# Reading a nanobody interface with a bacterial CRM domain-containing protein

Target, a bacterial CRM domain-containing protein: MSTVLKGYQRDYLTRNAHQLQPIVMVGRNGLSPEVIKAVDDALEQHELIKVKFQDFKDEKKDLAFQITQKIEATLVRIIGNIAIFYRYQPDPKERVLHLPK

Starting nanobody, numbered sequentially along the chain: QVQLQESGGGLVQPGGSLRLSCAASGFTPSPGFLSWVRQAPGEGREWVSSIRTSNSRTYYADSVKGRFTIARDNVKNTLYLLMDSLKSDDTAVYYCARGPAPGDEVYSWGQGTQVTVSS

Computed backbone of the complex, before any changes:
């Protein structure tokens, strides 16, 4: 079953991401193992993160998609050169975000 | 359609062990979590454990941490819950669950398997 966000769910996550700063940078060399690990670790610590692509190449959508596949993250939105990623926290005691139904 | 079939429940004494299995048929799990959830009589659903499908990270409720182990066999498309040091409080119907799409909801449930821990 694919992870598909409804529009109002994207809006909810986008609003909650508004104050966040990018915490992972993806440079011209793309998704190195170190970058993938950094994104994975960030999403383990935070349900919602921003990743900055340092170039506006046509590749950013493909790179964002690869992130979603490699670490089971959900792409919320790409705004300029920043992609917003979400990953569900299964432990209710640790979970902060609750997507609207 | 997607079918989840739990098995391995039963009656056990306190301190005992059981291994629960969950077989999936119909299609392969999508990216996300595979989970065990339990429900005791007259109570709501309680999350027990999850495993992330992409990297096999495991997550446990505090009530079962150190006693239960979640595991996955990708070849058999089977999820396991190894339960040790069982207590009477562990008595419940145990369900395996596939989910989520982003959000708190489980998309699929099995029919459940009864675990009864009694002295």
């Amino acid at each position: 079953m694919s992870t598909v966000l409804k529009g109002y769910q994207r809006d909810y996550l986008t609003r909650n991401a508004h104050q966040l700063q990018p915490i992972v940078m993806v440079g011209r060399n793309g998704l190195s193992p170190e970058v993938i690990k950094a994104v994975d670790d960030a999403l383990e610590q935070h349900e919602l993160i921003k990743v900055k692509f340092q170039d506006f190449k046509d590749e950013k959508k493909d790179l964002a998609f690869q992130i979603t596949q490699k670490i089971e993250a959900t792409l919320v939105r790409i705004i300029g050169n920043i992609a917003i990623f979400y990953r569900y926290q299964p432990d209710p005691k640790e979970r902060v975000l609750h997507l609207p139904k | 359609q997607v079918q989840l079939q739990e098995s391995g429940g039963g009656l056990v004494q306190p301190g005992g062990s059981l291994r629960l299995s969950c077989a999936a048929s119909g299609f392969t799990p999508s990216p996300g979590f595979l989970s065990w959830v339990r429900q005791a009589p007259g109570e709501g659903r309680e999350w027990v454990s999850s495993i992330r499908t992409s990297n096999s990270r495991t997550y446990y409720a505090d009530s079962v941490k150190g006693r239960f182990t979640i595991a996955r066999d990708n070849v058999k498309n089977t999820l396991y819950l190894l339960m040790d040091s069982l207590k009477s409080d562990d008595t419940a119907v145990y369900y395996c669950a596939r989910g989520p799409a982003p959000g708190d909801e489980v998309y699929s449930w099995g029919q459940g398997t009864q675990v009864t821990v009694s002295s």

None of these binders has been made or tested; all structures and binding effects are computed.

## CDR1 and CDR2

How would G32K + R57K change the binder's engagement with the target?

Prediction: It weakens engagement. In the parent, our best design so far, the Gly32 backbone hydrogen-bonds to target Glu72 and Arg57 forms a salt bridge with target Glu44. Lys57 keeps the charge but lacks arginine's broad hydrogen-bonding head. The variant has no reliable pose, so we cannot tell which edit is responsible.

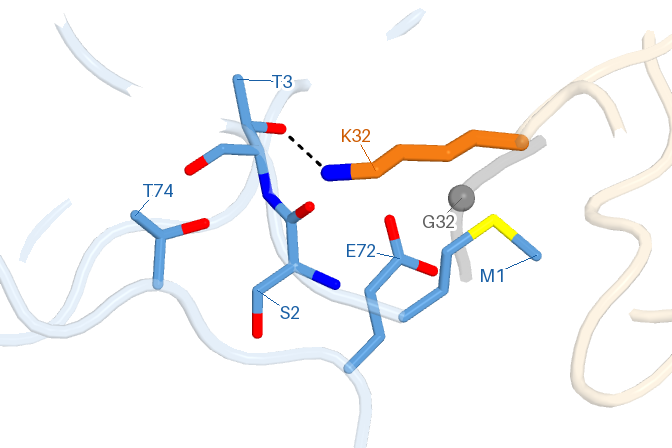
G32K near target Met1 and Glu72, with the old side chain gray, the new one orange and target residues blue. Here and below, any dashes link polar atoms that lie close in one sampled model; the text follows the consensus of the predictions, so the two can differ.

Does P31Y + R52W + G103F improve binding, or is it a liability?

Prediction: It's a severe liability. The parent's Pro31 rests on target Glu72, Arg52 pairs with target Glu44, and Gly103 grazes target Leu99. The aromatics add bulk and remove a charge suited to this acidic surface, but the variant cannot be placed well enough to show what matters.

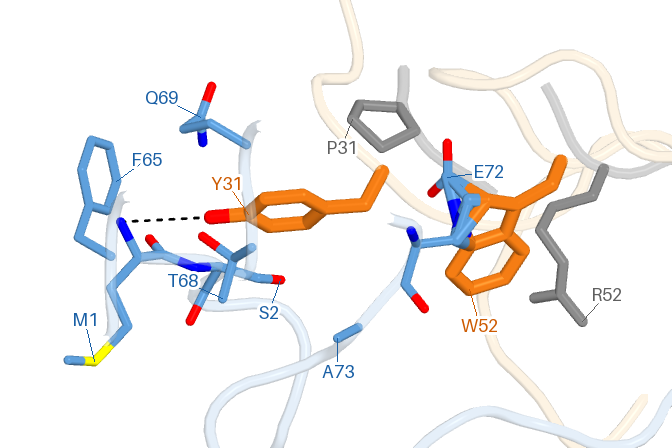
R52W and P31Y, with target Met1, Gln69 and Glu72.

How would you characterise the effect of P31Y alone?

Prediction: Strongly unfavourable; binding suffers. Replacing the proline beside target Glu72 with tyrosine is enough to lose a dependable pose. The contacts do not explain why, and the starting design remains the parent.

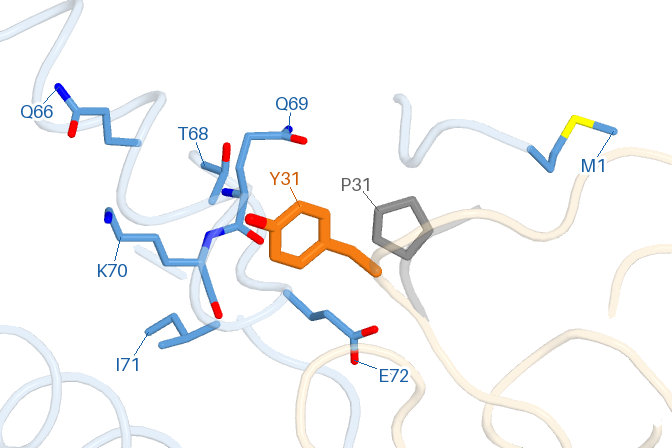
P31Y overlaid on the parent's pose, near target Met1, Ile71 and Glu72.

## CDR2 and CDR3

What would T53G + G103E + Y107E do to engagement?

Prediction: It strengthens engagement, and all three edits carry forward. Where Gly103 made little contact, binder Glu103 lies against target Pro92 and forms a salt bridge with target Arg95. Binder Gly53 gives up threonine's hydrogen bond to target Glu72, and Glu107 loses tyrosine's faint touch on target Met1. Meanwhile, binder Arg52 trades its bridge to target Glu44 for a hydrogen bond to the target's Tyr88 backbone. The new charge pair may help, but its contribution is not isolated.

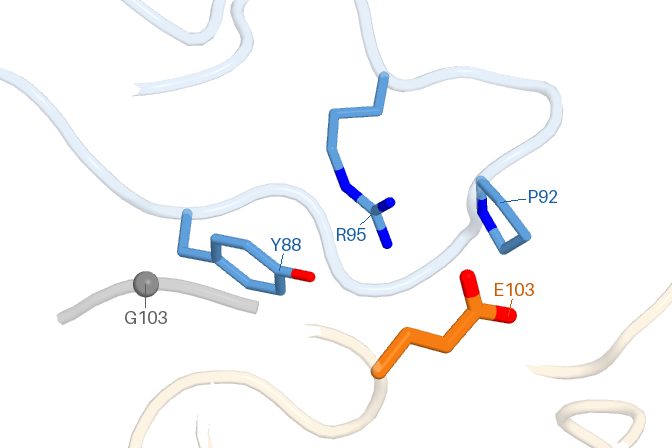
G103E in superposed binders, with target Tyr88, Pro92 and Arg95.

Is S54R + E103F + D104M an improvement or a liability?

Prediction: It's a major liability, with no credible pose. The parent's Ser54 hydrogen-bonds to target Glu72, while its Glu103 and Asp104 both pair with target Arg95. Removing the hydroxyl and both acids plausibly loosens two loops at once.

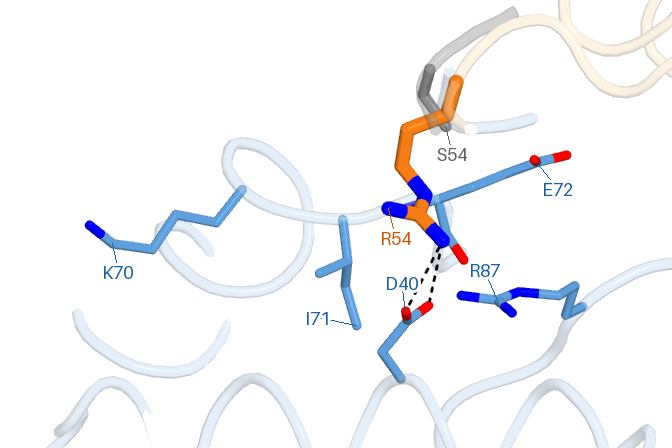
S54R, with target Asp40, Glu72 and Arg87.

What effect does S50R + Y59T have on binding?

Prediction: Very unfavourable, and the binder's placement becomes uncertain. Binder Tyr59 hydrogen-bonds to target Glu44 and leans on target Pro90, which binder Ser50 only brushes. Threonine probably cannot reach as far, and arginine may crowd the proline. Either could account for the loss.

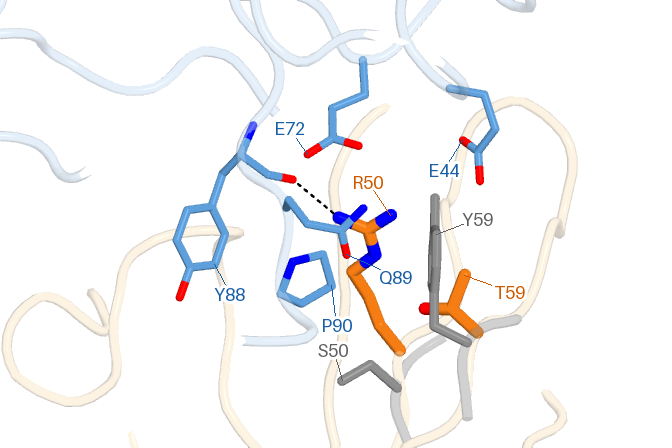
S50R and Y59T, with target Glu44 and Pro90.

## Around target Glu72, Glu44 and Pro90

How would P31F + A101E alter engagement?

Prediction: It leaves engagement about unchanged, so the parent stays. Binder Phe31 touches target Met1 and Glu72, as proline did. Binder Glu101 keeps alanine's contact with target Tyr88 and, along with binder Glu105, gains a salt bridge to target Lys101. However, binder Asp104 loses its bonds to target Tyr88 and Arg95, and binder Ser54 its backbone bond to target Glu72. Gains and losses seem to cancel.

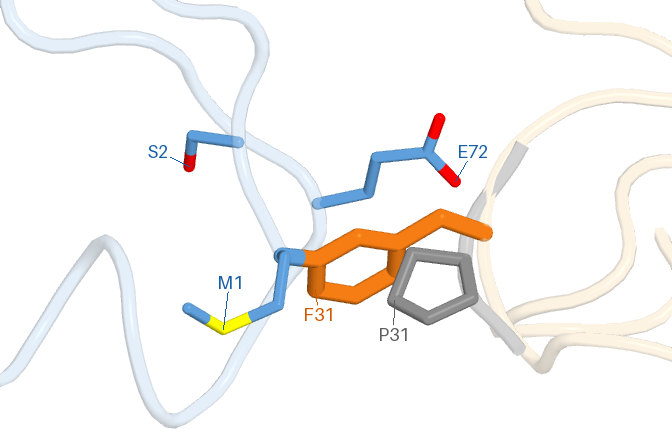
P31F, with target Met1, Ser2 and Glu72.

Does P31E + R57S help binding or hurt it?

Prediction: It hurts badly, leaving no trustworthy pose. The parent's Arg57 forms salt bridges with target Asp40, Asp41 and Glu44, which serine cannot do. Binder Glu31 would also bring negative charge near target Glu72. Both edits look electrostatically costly, though their effects are not separated.

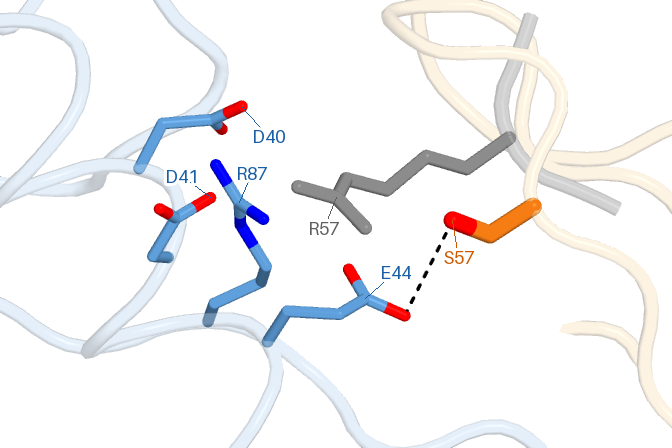
R57S, with target Asp40, Asp41, Glu44 and Arg87.

How would you describe the effect of S50I?

Prediction: Unfavourable; binding suffers. Binder Ser50 only skims target Pro90, and a larger hydrophobic group might seem a way to close the gap. Yet the variant finds no clear pose, perhaps because branched isoleucine does not fit there.

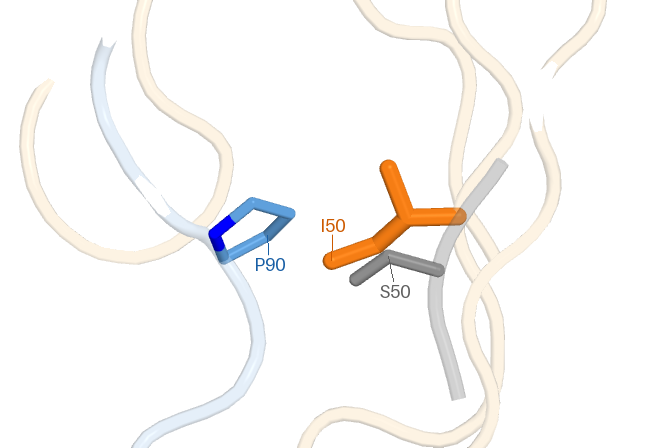
S50I beside target Pro90.

How would engagement respond to P31I + S54N?

Prediction: It strengthens, and this variant becomes the parent. Binder Asn54 keeps the backbone bond to target Glu72, but swaps serine's side-chain bond to that residue for one to the target's Lys70 backbone. Binder Ile31 makes less contact than proline, just grazing Glu72. Elsewhere, binder Arg52 gains a salt bridge to target Asp40 while losing its bond to the target's Tyr88 backbone. The credit belongs to the edits jointly.

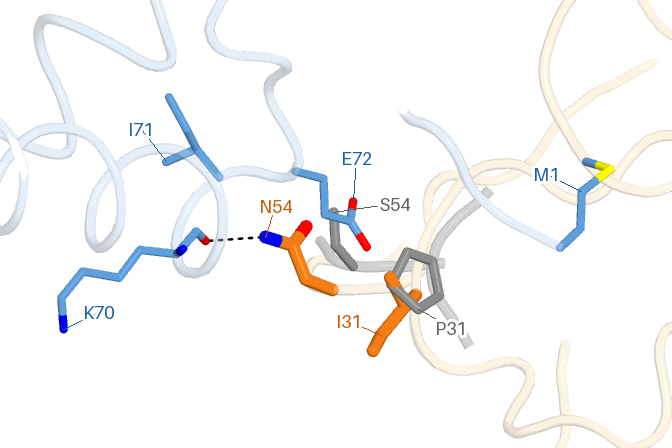
S54N and P31I, with target Met1, Lys70 and Glu72.

## The acidic patch beside target Arg87

Does R52Y improve binding, or is it a liability?

Prediction: It's a liability. Binder Arg52 forms salt bridges with target Asp40, Glu44 and Glu72, although it sits close to the positive target Arg87. Tyrosine removes that repulsion and hydrogen-bonds to Asp40, Arg87 and the Glu72 backbone. But the salt bridges go, as do binder Asn54's contacts with Glu72. Matching the patch's charge appears to be worth more than these neutral bonds.

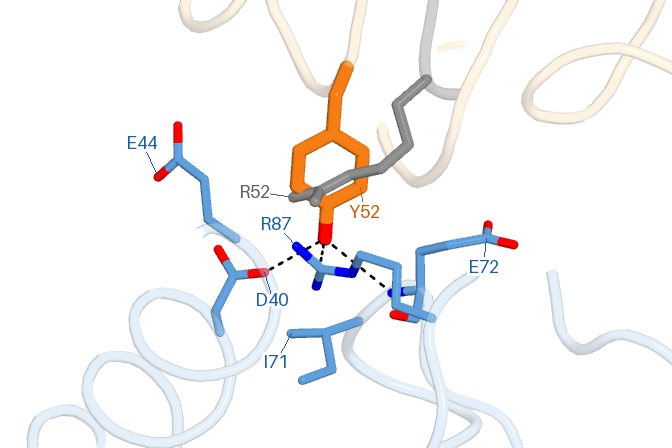
R52Y among target Asp40, Glu44, Glu72 and Arg87.

How would you characterise G32K + R52Y + P100F?

Prediction: Unfavourable; binding suffers. Binder Lys32 packs against target Met1 and Glu72, where glycine hardly made contact, and Phe100 adds target Thr3 to proline's contact with target Tyr88. Binder Tyr52 repeats the exchange we just saw. The extra packing apparently cannot make up for losing arginine, so the parent stays.

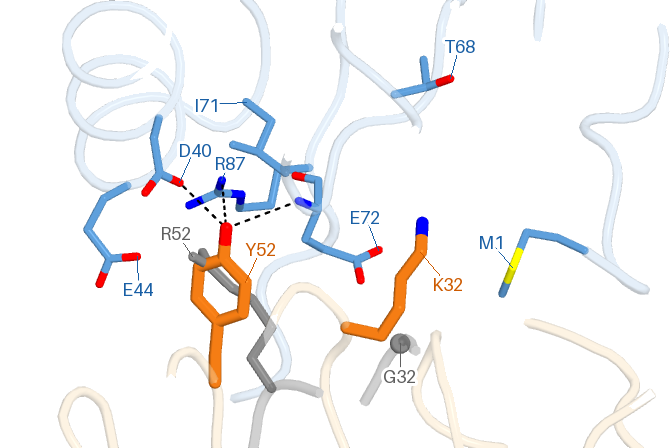
R52Y and G32K, with target Met1, Asp40, Glu44 and Glu72.

## The loops facing target Glu72 and Tyr88

How would F33Y + G53W + N54S change engagement?

Prediction: It strengthens engagement, giving a new parent. Binder Phe33 rested on target Arg87 and Pro90. Tyrosine keeps a ring against Pro90 and adds a hydrogen bond to the target's Tyr88 backbone. Binder Trp53 bonds to target Glu72 through its backbone, where glycine only brushed it. Binder Ser54 recovers its side-chain bond to Glu72 in place of asparagine's bond to target Lys70. Any of these could contribute.

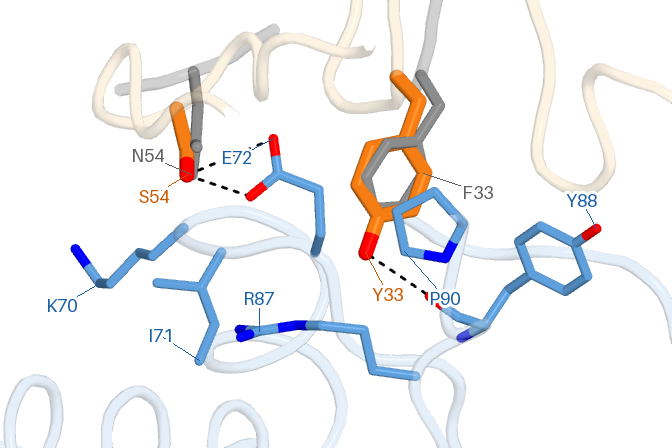
F33Y and N54S, with target Glu72, Tyr88 and Pro90.

Is I31F + S56G + A101E a help or a liability?

Prediction: It's a large liability, with no convincing pose. The parent's Ile31 now nestles against target Met1 and the stretch from Gln69 to Glu72. Its Ser56 has no lasting contact, and its Ala101 touches target Tyr88. Phe31 and Glu101 were tolerated together earlier, so the cause may be the loss of isoleucine's fit, the altered surroundings or extra flexibility from Gly56.

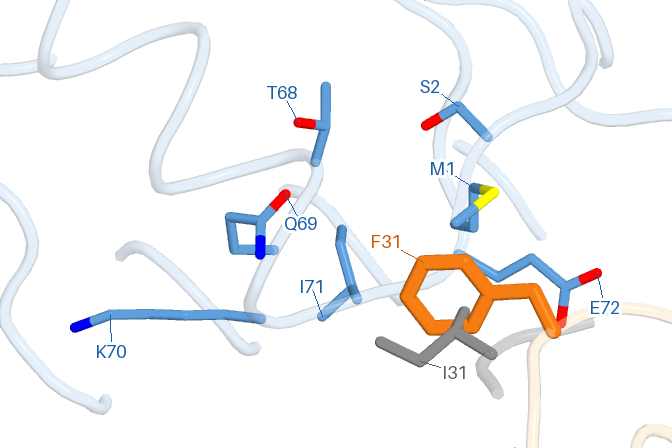
I31F, with target Met1, Gln69, Lys70, Ile71 and Glu72.

What is the effect of W53G on binding?

Prediction: Favourable; binding improves and the edit is kept. Binder Gly53 makes the same backbone bond to target Glu72, so that bond needs no indole ring. Farther away, binder Asp104 gains a salt bridge to target Lys101. This suggests that the earlier gain came from F33Y, N54S or both.

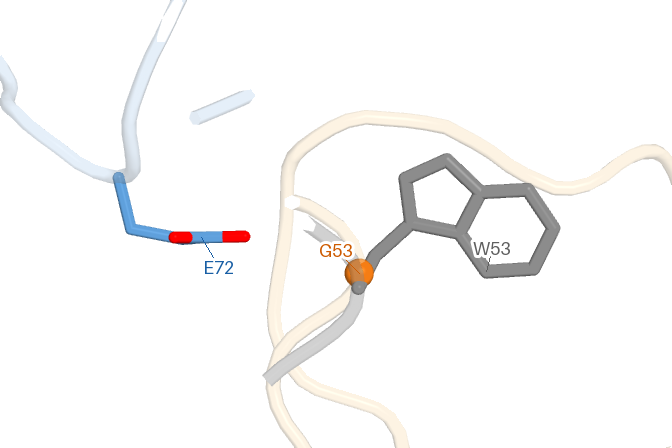
W53G beside target Glu72.

What would I31P + Y33A + S54F do to engagement?

Prediction: It weakens engagement. Binder Pro31 loses isoleucine's packing, and Ala33 loses tyrosine's hold on target Pro90 and the Tyr88 backbone. Binder Phe54 spreads over target Asp40, Ile71, Glu72 and Arg87, but has no hydroxyl to offer Glu72. Binder Arg52 also loses its bridge to Asp40. The added nonpolar contact seems insufficient to cover these losses.

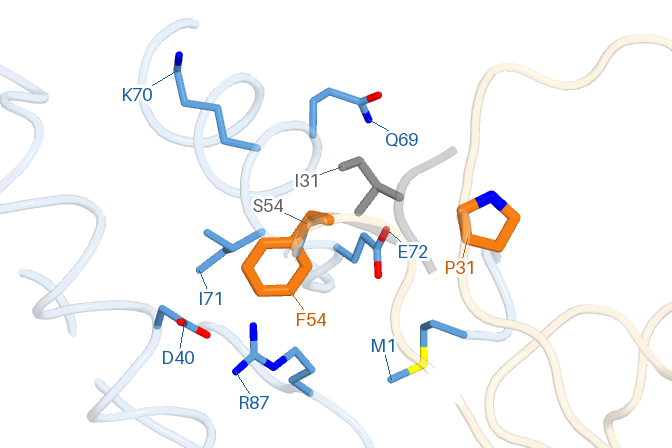
S54F and I31P, with target Asp40, Ile71, Glu72 and Arg87.

## The whole interface

The best design is the W53G variant, which is predicted to bind far better than the start and has a confidently modelled interface. Its net edits are P31I + F33Y + T53G + G103E + Y107E.

Its sequence: QVQLQESGGGLVQPGGSLRLSCAASGFTPSIGYLSWVRQAPGEGREWVSSIRGSNSRTYYADSVKGRFTIARDNVKNTLYLLMDSLKSDDTAVYYCARGPAPEDEVESWGQGTQVTVSS

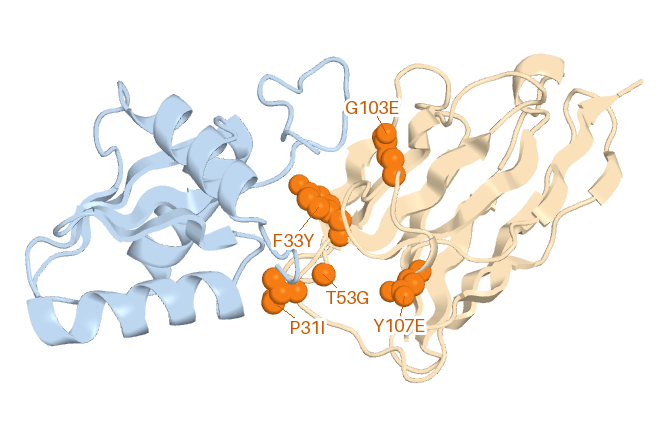
The final complex, with the target pale blue, the binder pale orange and side chains that differ from the start as orange spheres.

So what does this target want? The predictions favour positive charge facing its acids: binder Arg52 against target Asp40, Glu44 and Glu72, and binder Arg57 against Glu44. They also favour small residues around target Glu72, where binder Gly32, Gly53 and Ser54 offer backbone hydrogen bonds and the serine adds its hydroxyl.

Around target Pro90, the favoured design uses aromatics: binder Tyr33, Tyr59 and the unedited framework Trp47, with both tyrosines also making hydrogen bonds. Binder Ile31 covers target Gln69 to Glu72. In CDR3, Pro100 and Ala101 rest on target Tyr88, while Asp104 pairs with target Lys101.

Single edits argue against tyrosine at binder positions 31 and 52, isoleucine at 50 and tryptophan at 53. Combined edits caution, less directly, against replacing binder Tyr33, Arg57, Tyr59 or the acids at 103 and 104. Overall, the predictions favour preserving charge pairs and hydrogen bonds over trading them for bulk.